Substitutions in a nanobody designed against a nicotinate-nucleotide adenylyltransferase

Target, nicotinate-nucleotide adenylyltransferase from Flavobacteriaceae: MKNVLIGLLLLGLTSLAYAQDKPANADKDADVEEVKLTGVTVKNMNSNYLNKVQDPTTPERVVQLENTAARYDLTTSDIYDGNHEAYEVIFEQTNGKIIATYNKDGQILTSFEKFTDLTLPAPVRNSLYKEYPGWTVHKDAYLVSYYEGTDTVKKLYRIQLRKENQKLNLKCDVDGNIL

Starting nanobody, numbered sequentially along the chain: QVQLVESGGGLVQAGDSLRLSCAASGRTDDIDAMAWFRQAPGKEREFVAAIVVVFDVTYYADSVRGRFTISKDNAKNTVNLRMNSLKSEDTAIYYCAASDSIIPLYRLSESAYDYWGQGTQVTVSS

The two are predicted to dock like this:
């Protein structure tokens, strides 16, 4: 049976595990696993991951879930068998989600992250206040893309502003530059 | 909510190229991924290509890798599929799909997508 298991780690939410046959378009070397949190010993810090995805502006809620992914002990997972080149794990909390791929040694190879309804960091807030006085933040999303072995991590805020009956959608980097 | 409209299908010869477009309208602000699927007569719908739209990260089915290219035009809220070196087995109805959730790298099934277009026919004669 060709199975890919997707582990879902929820801080206060349900875990989600998927077993699937290898579809024609699936990554043949990837595996997905269900994750649980508790009693985790911090053996793999994933410092390369944390150094890239975290910066002084990173909101606390994002830091908390990223730290959880970094400290996650793949080898204690129910779906870990050591026979796959990669394992995919989903970490989910209220208004936040990280999908991380790990190698056999528990090092993060990739991470895609989305968080909504954040307290926006000061550089972003200050730019919005300066450039769009009288507008209010209606919704926000923070998105991160990480690949191990590259010097580039992608981080982006999608923001919708509202003023009376008007709506404005914009993108902003972590330094507050409106794109 | 989100409406997807495909265009660009038609009848071509083996070896030809064709470009499909998918225009998204409605509540497109929160779309995280878009994809192309296809369904040949008498077969189940299968994945062709996907893009994580914010970061331009792409995935392809093995049968089309190297021949097809998915891309996004942010200004027009459109996703394109450039199909080169077409073969008779590429004959199918091509569907555009979208999701307002980030999708796992290794799970590219229909269930990951909430919004679907009506499809456009591509026919490749030998």
């Amino acid at each position: 049976m060709k199975n890919v298991l997707i582990g879902l780690l929820l801080l206060g939410l349900t875990s989600l595990a998927y077993a699937q046959d290898k579809p024609a378009n699936a990554d043949k070397d990837a595996d997905v696993e269900e994750v649980k949190l508790t009693g985790v010993t911090v053996k793999n810090m994933n410092s390369n991951y944390l150094n890239k995805v975290q910066d002084p502006t990173t909101p606390e809620r994002v830091v908390q879930l990223e730290n959880t992914a970094a400290r996650y002990d793949l080898t204690t997972s129910d779906i870990y068998d050591g026979n796959h080149e990669a394992y995919e794990v989903i970490f989910e909390q209220t208004n936040g989600k990280i999908i991380a791929t790990y190698n056999k040694d528990g090092q993060i190879l990739t991470s895609f992250e989305k968080f909504t309804d954040l307290t926006l960091p000061a550089p972003v807030r200050n730019s919005l206040y300066k450039e769009y006085p009288g507008w209010t933040v209606h919704k926000d999303a923070y998105l991160v893309s990480y690949y191990e072995g590259t010097d580039t991590v992608k981080k982006l805020y999608r923001i919708q502003l509202r003023k009376e009956n008007q709506k404005l959608n914009l993108k902003c980097d972590v330094d507050g530059n409106i794109l | 909510q989100v409406q997807l409209v495909e265009s660009g299908g038609g009848l071509v010869q083996a070896g030809d190229s064709l470009r499909l477009s998918c225009a998204a309208s409605g509540r497109t602000d929160d779309i995280d991924a878009m994809a192309w699927f296809r369904q040949a007569p008498g077969k189940e719908r299968e994945f062709v290509a996907a893009i994580v739209v914010v970061f331009d990260v792409t995935y392809y089915a093995d049968s089309v890798r190297g021949r097809f290219t998915i891309s996004k035009d942010n200004a027009k809220n459109t996703v394109n599929l450039r199909m080169n070196s077409l073969k008779s087995e590429d004959t199918a109805i091509y569907y555009c799909a979208a999701s307002d959730s980030i999708i796992p790298l290794y799970r590219l099934s229909e269930s990951a997508y909430d919004y679907w277009g009506q499809g456009t026919q591509v026919t490749v004669s030998s």

All structures and effects described here were computed, and none was confirmed by experiment.

1. The first mutant combined F55L in CDR2 with Y106L and L108P in CDR3. Phe55 had rested on the target's Leu143, Val144, Ser145 and Lys154, Tyr106 on its Glu88 and Thr101, and Leu108 had no stable partner. Computed binding went up sharply, making this the current lead. Leu55 kept all but Val144, while Leu106 added target Ala86 and a backbone hydrogen bond to Glu88. The smaller side chains may have seated the loops better, although no substitution was tested alone.

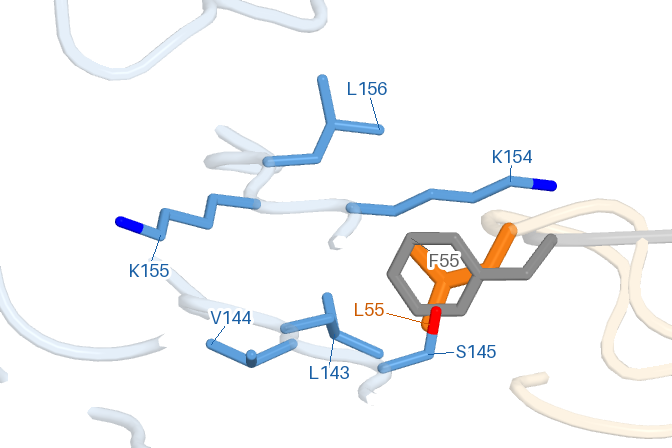
F55L near target Leu143, Val144, Ser145 and Lys154, with the old side chain gray, the new one orange and target residues blue. Only one of the repeated predictions is pictured each time, with dashes for its possible hydrogen bonds; the discussion ignores those that don't recur across predictions.

2. D30T removed a CDR1 salt bridge to target Lys139, and P104E replaced a CDR3 proline lying against target Ile99. The mutant was far less likely to bind, by the model, and could not be placed reliably. Losing an ion pair and bringing a carboxylate to a hydrophobic spot were both plausible causes.

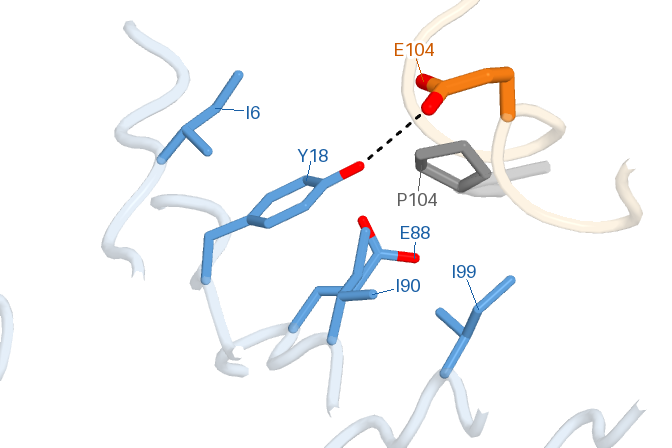
P104E near target Glu88, Ile90 and Ile99.

3. D30E, L106G and S109T altered the partner of target Lys139, the leucine against target Ala86, Glu88 and Thr101, and a CDR3 serine without lasting contacts. Computed binding went down. Glu30 kept the salt bridge, but neighboring Asp29 lost its bonds to target Lys167 and Asn169. Gly106 retained only the backbone hydrogen bond to Glu88. Both the longer acid and the missing side chain may have cost something.

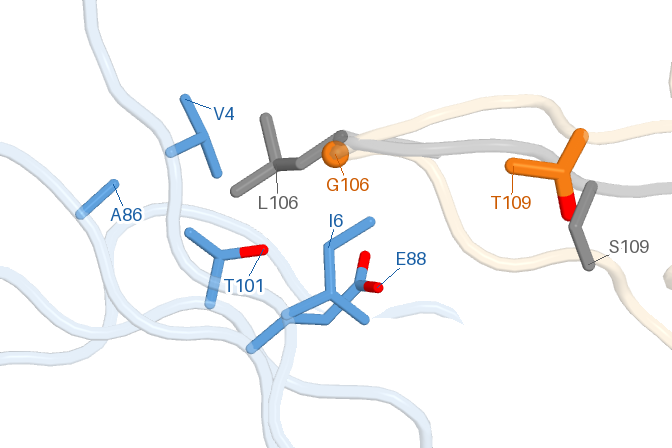
L106G and S109T with target Ala86, Glu88 and Thr101.

4. L55F restored phenylalanine where leucine had touched target Leu143, Ser145 and Lys154, and S109T again changed the noncontacting serine. The pair was predicted to be deleterious. Phe55 additionally reached target Val144 and Leu156, but the binder's Val54 and Val57 came away from Arg158 and Tyr147, respectively. The ring may have gained its contacts at its neighbors' expense, though a cost from Thr109 could not be excluded.

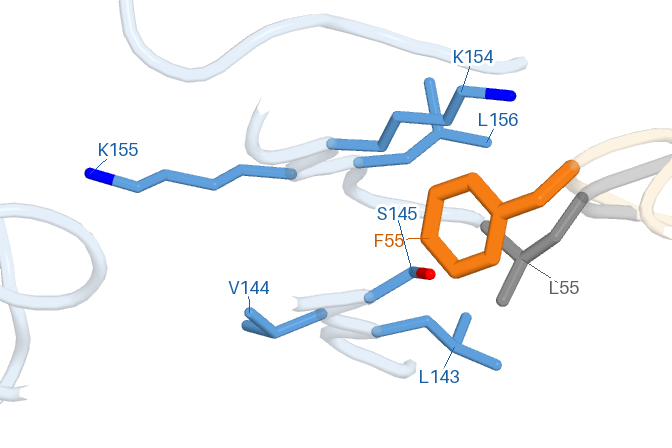
L55F among target Leu143, Val144, Ser145, Lys154 and Leu156.

5. V52L lengthened a CDR2 residue with no regular partner, and L106F replaced the leucine on target Ala86, Glu88 and Thr101. The mutant was more likely to bind, by the model, and became the current lead. In a shifted pose, Leu52 reached target Phe112, and Phe106 lay on Glu88 and Thr101 without the backbone bond. The binder's Ser101 and the backbone of Ile102 formed hydrogen bonds to target Lys97. These bonds and the added cover on Phe112 probably outweighed the losses.

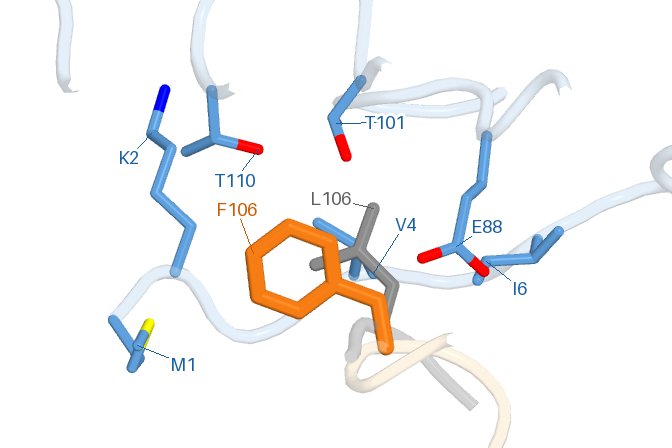
L106F beside target Glu88, Thr101 and Thr110.

6. Three polar anchors were changed by D29Y, I31E and S101E. Asp29 had bonded to target Gln160, Lys167 and Asn169, the Ile31 backbone to Arg158, and Ser101 to Lys97. The combination was predicted to be neutral, and the current lead stayed. As the pose shifted, Tyr29 found no consistent partner and Glu31 only grazed Arg158, but Glu101 formed a salt bridge with target Lys114. That ion pair may have offset the CDR1 losses.

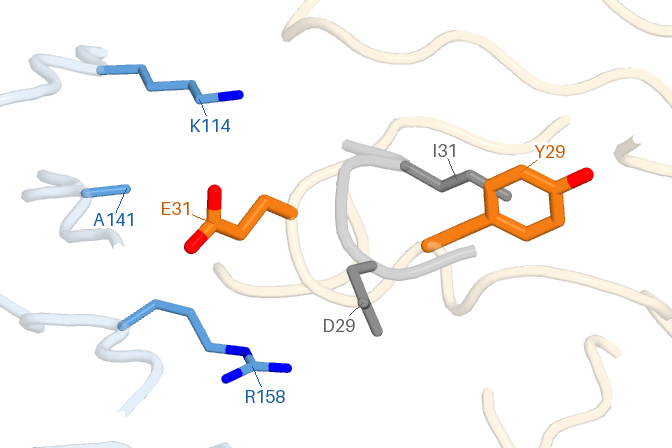
D29Y and I31E near target Lys114, Ala141 and Arg158, with the old binder laid onto the new pose.

7. S101N and P104I replaced the serine bonded to target Lys97 and the proline now resting on target Ile90 and Ile99. Computed binding fell steeply. Ile104 kept both hydrophobic partners and added Glu88, while Asn101 made only marginal contact. The binder moved, breaking the backbone bonds from its Ile102 to Lys97 and from its Leu105 to Glu88. Proline's rigid ring may have held the loop in the shape those bonds required.

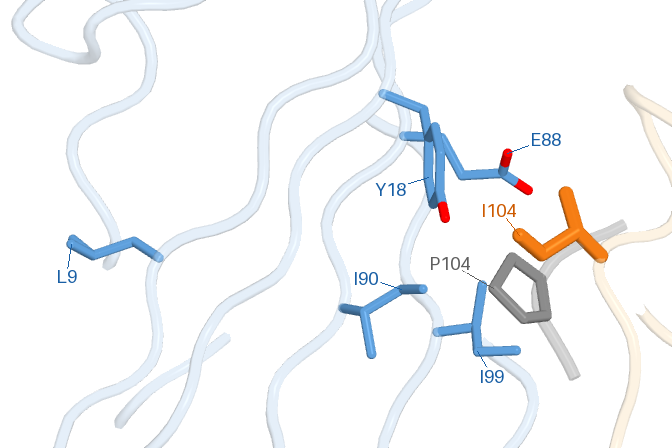
P104I beside target Glu88, Ile90 and Ile99.

8. S101T and I102M changed adjacent CDR3 residues. Ser101 had hydrogen-bonded to target Lys97, and Ile102 had nestled among target Lys97, Ile99, Glu113 and Lys114. Computed binding was essentially unchanged, and neither substitution was kept. The binder's Thr101 only brushed Lys97. Met102, in an altered pose, lay against target Phe112 and Lys114 and preserved the backbone bond to Lys97, suggesting that this bond mattered more than the serine's.

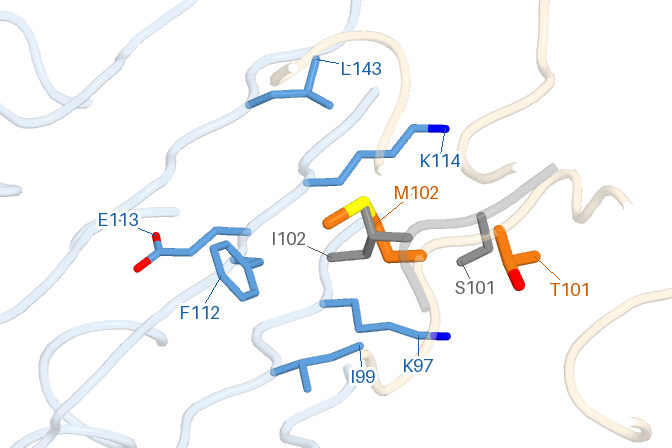
I102M and S101T with target Lys97, Ile99, Phe112, Glu113 and Lys114.

9. The next mutant carried V54K, Y59F and S101Y. Val54 had touched target Leu143 and Arg158, Tyr59 had no persistent contact, and Ser101 had bonded to target Lys97. The set was predicted to be strongly deleterious, and no dependable pose emerged. Lysine may have been repelled by Arg158, or the bulky Tyr101 may have crowded CDR3.

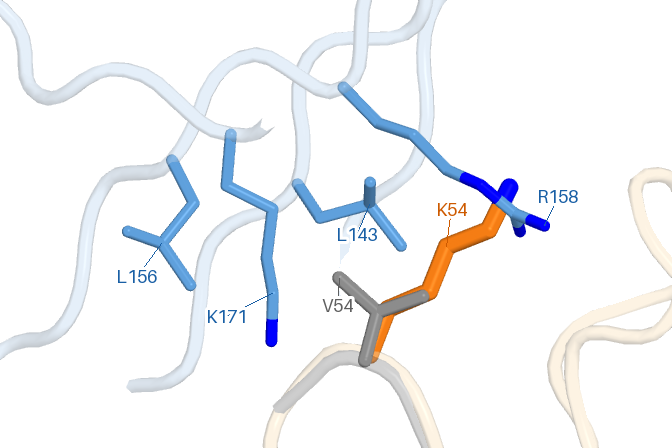
V54K near target Leu143, Leu156 and Arg158, with the mutant laid onto the earlier design's pose.

10. D56L replaced a CDR2 acid at the fringe of target Lys154, and I102L changed the branching of the residue among target Lys97, Ile99, Glu113 and Lys114. This mutant was less likely to bind, by the model. Leu56 remained peripheral. With the pose displaced, Leu102 kept its backbone bond but no longer packed against Lys97 or Ile99, and Ser101 lost its hydrogen bond. Methionine had been tolerated with similar losses, so removing the acid near Lys154 may have contributed.

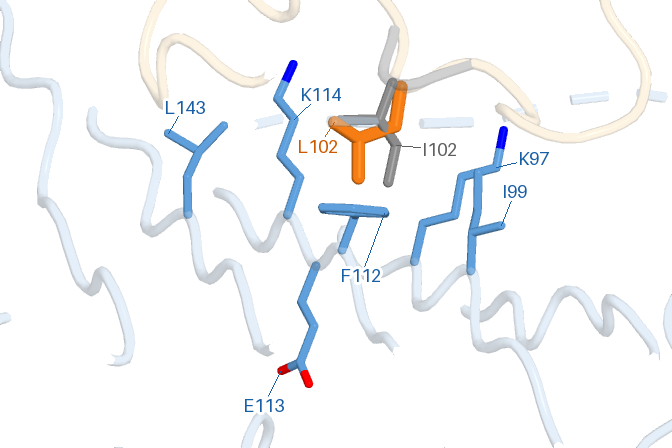
I102L among target Lys97, Ile99, Glu113 and Lys114, with the old binder laid onto the new pose.

11. D29N neutralized the aspartate bonded to target Gln160, Lys167 and Asn169, and I31V shortened the residue whose backbone met target Arg158. Computed binding held about level, leaving the current lead in place. The pose adjusted, with Asn29 keeping Asn169 and both new residues making backbone bonds to Arg158. As in mutant 6, the Lys167 salt bridge appeared replaceable.

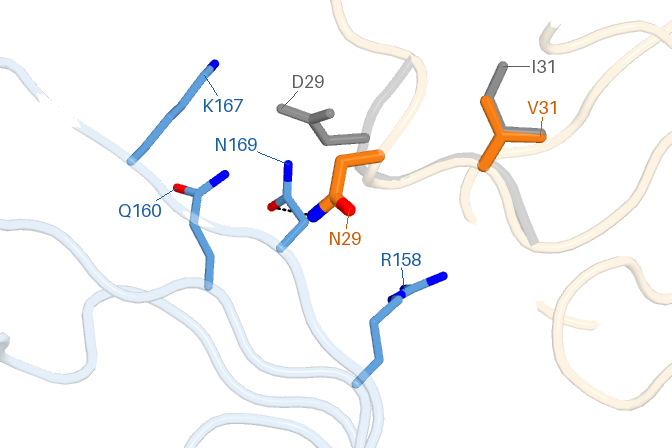
D29N and I31V with target Arg158, Gln160, Lys167 and Asn169.

12. V54F enlarged the valine on target Leu143 and Arg158, while F106L removed the ring from target Glu88 and Thr101. A large drop in computed binding followed. Phe54 retained only Leu143, Leu106 moved to target Phe112, and CDR3 lost its backbone bonds to Lys97 and Glu88. Because leucine at 106 had served in an earlier lead, crowding by Phe54 or a poor match with Leu52 seemed possible.

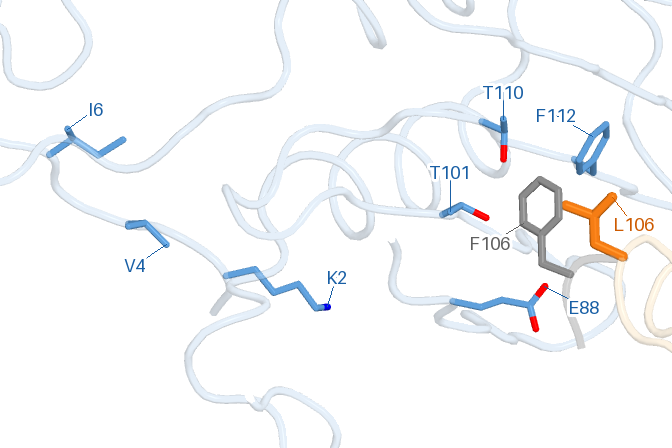
F106L near target Glu88, Thr101 and Phe112.

13. P104E was paired with L105V. Pro104 had covered target Ile90 and Ile99, and Leu105 had touched target Phe112 while its backbone bonded to Glu88. The mutant was much less likely to bind, by the model. In the shifted complex, Glu104 left the isoleucines for the like-charged Glu88. Val105 still met Phe112, but the backbone bonds to Glu88 and Lys97 were gone, again suggesting a structural role for the proline.

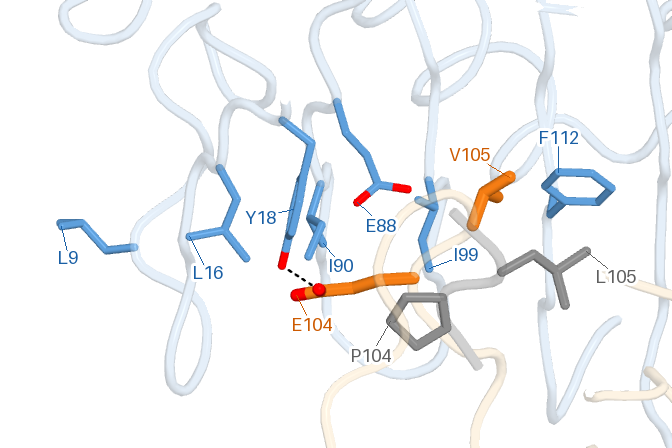
P104E and L105V with target Glu88, Ile90, Ile99 and Phe112.

14. D32T, P104A and L105Y changed the CDR1 aspartate bridging target Lys114 and Arg158, the proline on target Ile90 and Ile99, and the leucine at target Glu88 and Phe112. Together they were predicted to be highly deleterious. Thr32 offered only a hydrogen bond to Lys114, Ala104 lost touch with the target, and Tyr105 kept just Phe112. The binder shifted and lost its hydrogen bonds to Lys97. New contacts elsewhere apparently could not replace the charge pairing and the CDR3 fit.

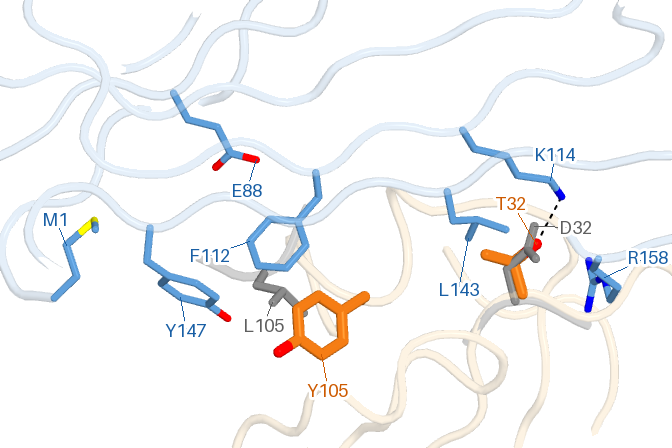
D32T and L105Y with target Glu88, Phe112, Lys114 and Arg158.

15. D29N, I103L and F106L involved the aspartate at target Gln160, Lys167 and Asn169, an isoleucine just skimming target Ile99, and the ring on target Glu88 and Thr101. Computed binding went down markedly. Asn29 kept Asn169, Leu103 settled on Ile90 and Ile99, and Leu106 touched Glu88, Ile99 and Phe112, but the pose moved and the Lys97 hydrogen bonds broke. D29N had been tolerated in mutant 11, so the two leucines probably pulled CDR3 out of register.

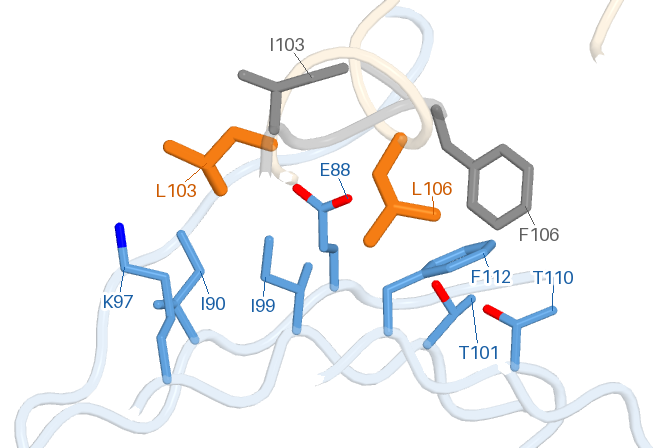
F106L and I103L with target Glu88, Ile90, Lys97, Ile99 and Phe112.

16. D30Y and F106S replaced the acid paired with target Lys139 and the ring against target Glu88 and Thr101. The model rated this mutant less likely to bind. In a changed pose, Tyr30 leaned on Lys139 and hydrogen-bonded to target Gln160, while Ser106 hydrogen-bonded to Glu88. These bonds were presumably a poor exchange for a salt bridge and a broad nonpolar surface.

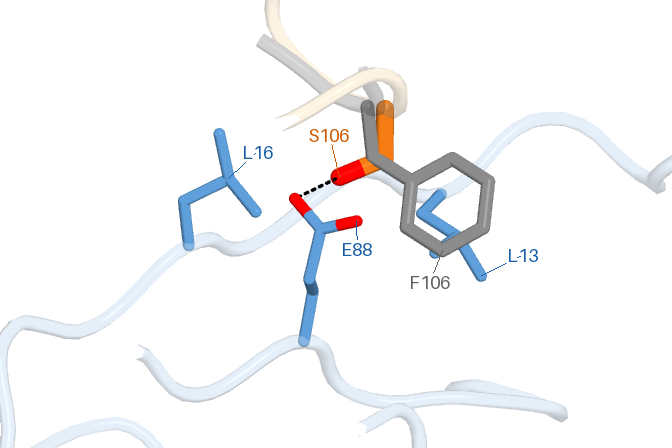
F106S near target Leu13, Leu16 and Glu88, with the old binder laid onto the new pose.

17. I103V and L105S shortened two CDR3 side chains. Ile103 had lightly touched target Ile99, and Leu105 had rested on target Phe112 with its backbone bonded to Glu88. The pair was predicted to be beneficial and became the current lead. Val103 remained marginal, and Ser105 kept the backbone bond but left Phe112. As the binder resettled, its Tyr59 reached Phe112, Val54 reached target Leu156 and Phe106 reached target Tyr87, although Ser101 released Lys97. Less bulk may have allowed a closer overall fit.

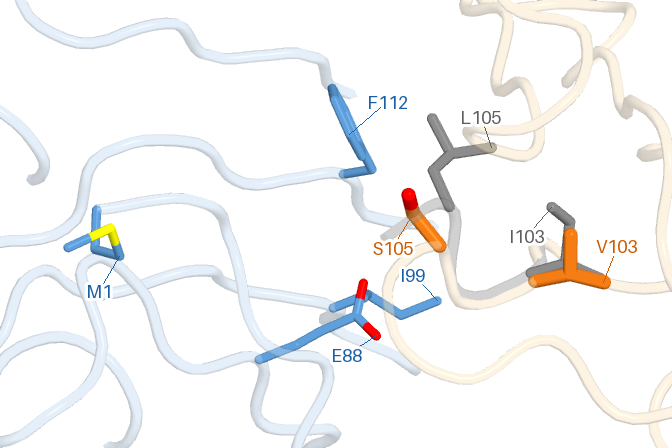
L105S and I103V with target Glu88, Ile99 and Phe112.

18. D32G removed the side chain bridging target Lys114 and Arg158, and D56E lengthened the acid that now paired with target Lys154. Computed binding dropped heavily, and the complex had no trustworthy pose. Since D56E preserved charge, loss of the Asp32 carboxylate was the likelier cause, in keeping with mutant 14.

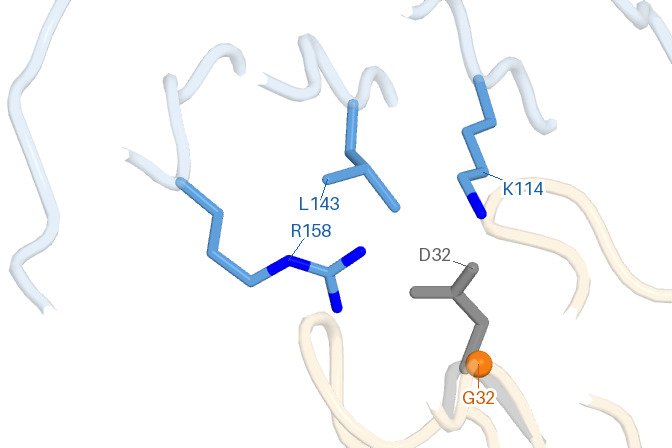
D32G near target Lys114, Leu143 and Arg158, with the mutant laid onto the earlier design's pose.

Mutant 17 was the best design overall. It carried V52L, F55L, I103V, L105S, Y106F and L108P, had a confidently modelled interface, and was predicted to bind far better than the starting nanobody.

Final sequence: QVQLVESGGGLVQAGDSLRLSCAASGRTDDIDAMAWFRQAPGKEREFVAAILVVLDVTYYADSVRGRFTISKDNAKNTVNLRMNSLKSEDTAIYYCAASDSIVPSFRPSESAYDYWGQGTQVTVSS

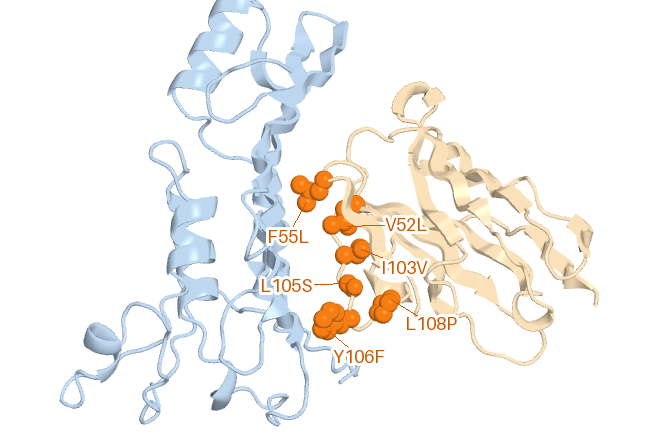
The whole final complex, with the target pale blue, the binder pale orange and side chains that differ from the start as orange spheres.

Although no substitution was tested singly, the predictions favored acids facing the target's basic strand residues: Asp32 between Lys114 and Arg158, Asp30 at Lys139 and Asp56 at Lys154. Asp29 was more readily replaced. In CDR2 they favored modest aliphatic side chains, with Val54 and Leu55 around target Leu143, and Leu52 joining Val57 and Tyr59 over target Phe112.

In CDR3 the predictions favored Ile102 or methionine beside target Lys97 and Lys114, Pro104 on target Ile90 and Ile99, small residues at 103 and 105, and Phe106 across target Glu88 and Thr101, with backbone bonds to Lys97 and Glu88 intact. They disfavored mutants that replaced Pro104, Asp30 or Asp32, put lysine or a ring at 54, or cut 106 down to glycine or serine. Extra hydrophobic contact did not raise computed binding when it came at the cost of the backbone bond to target Lys97.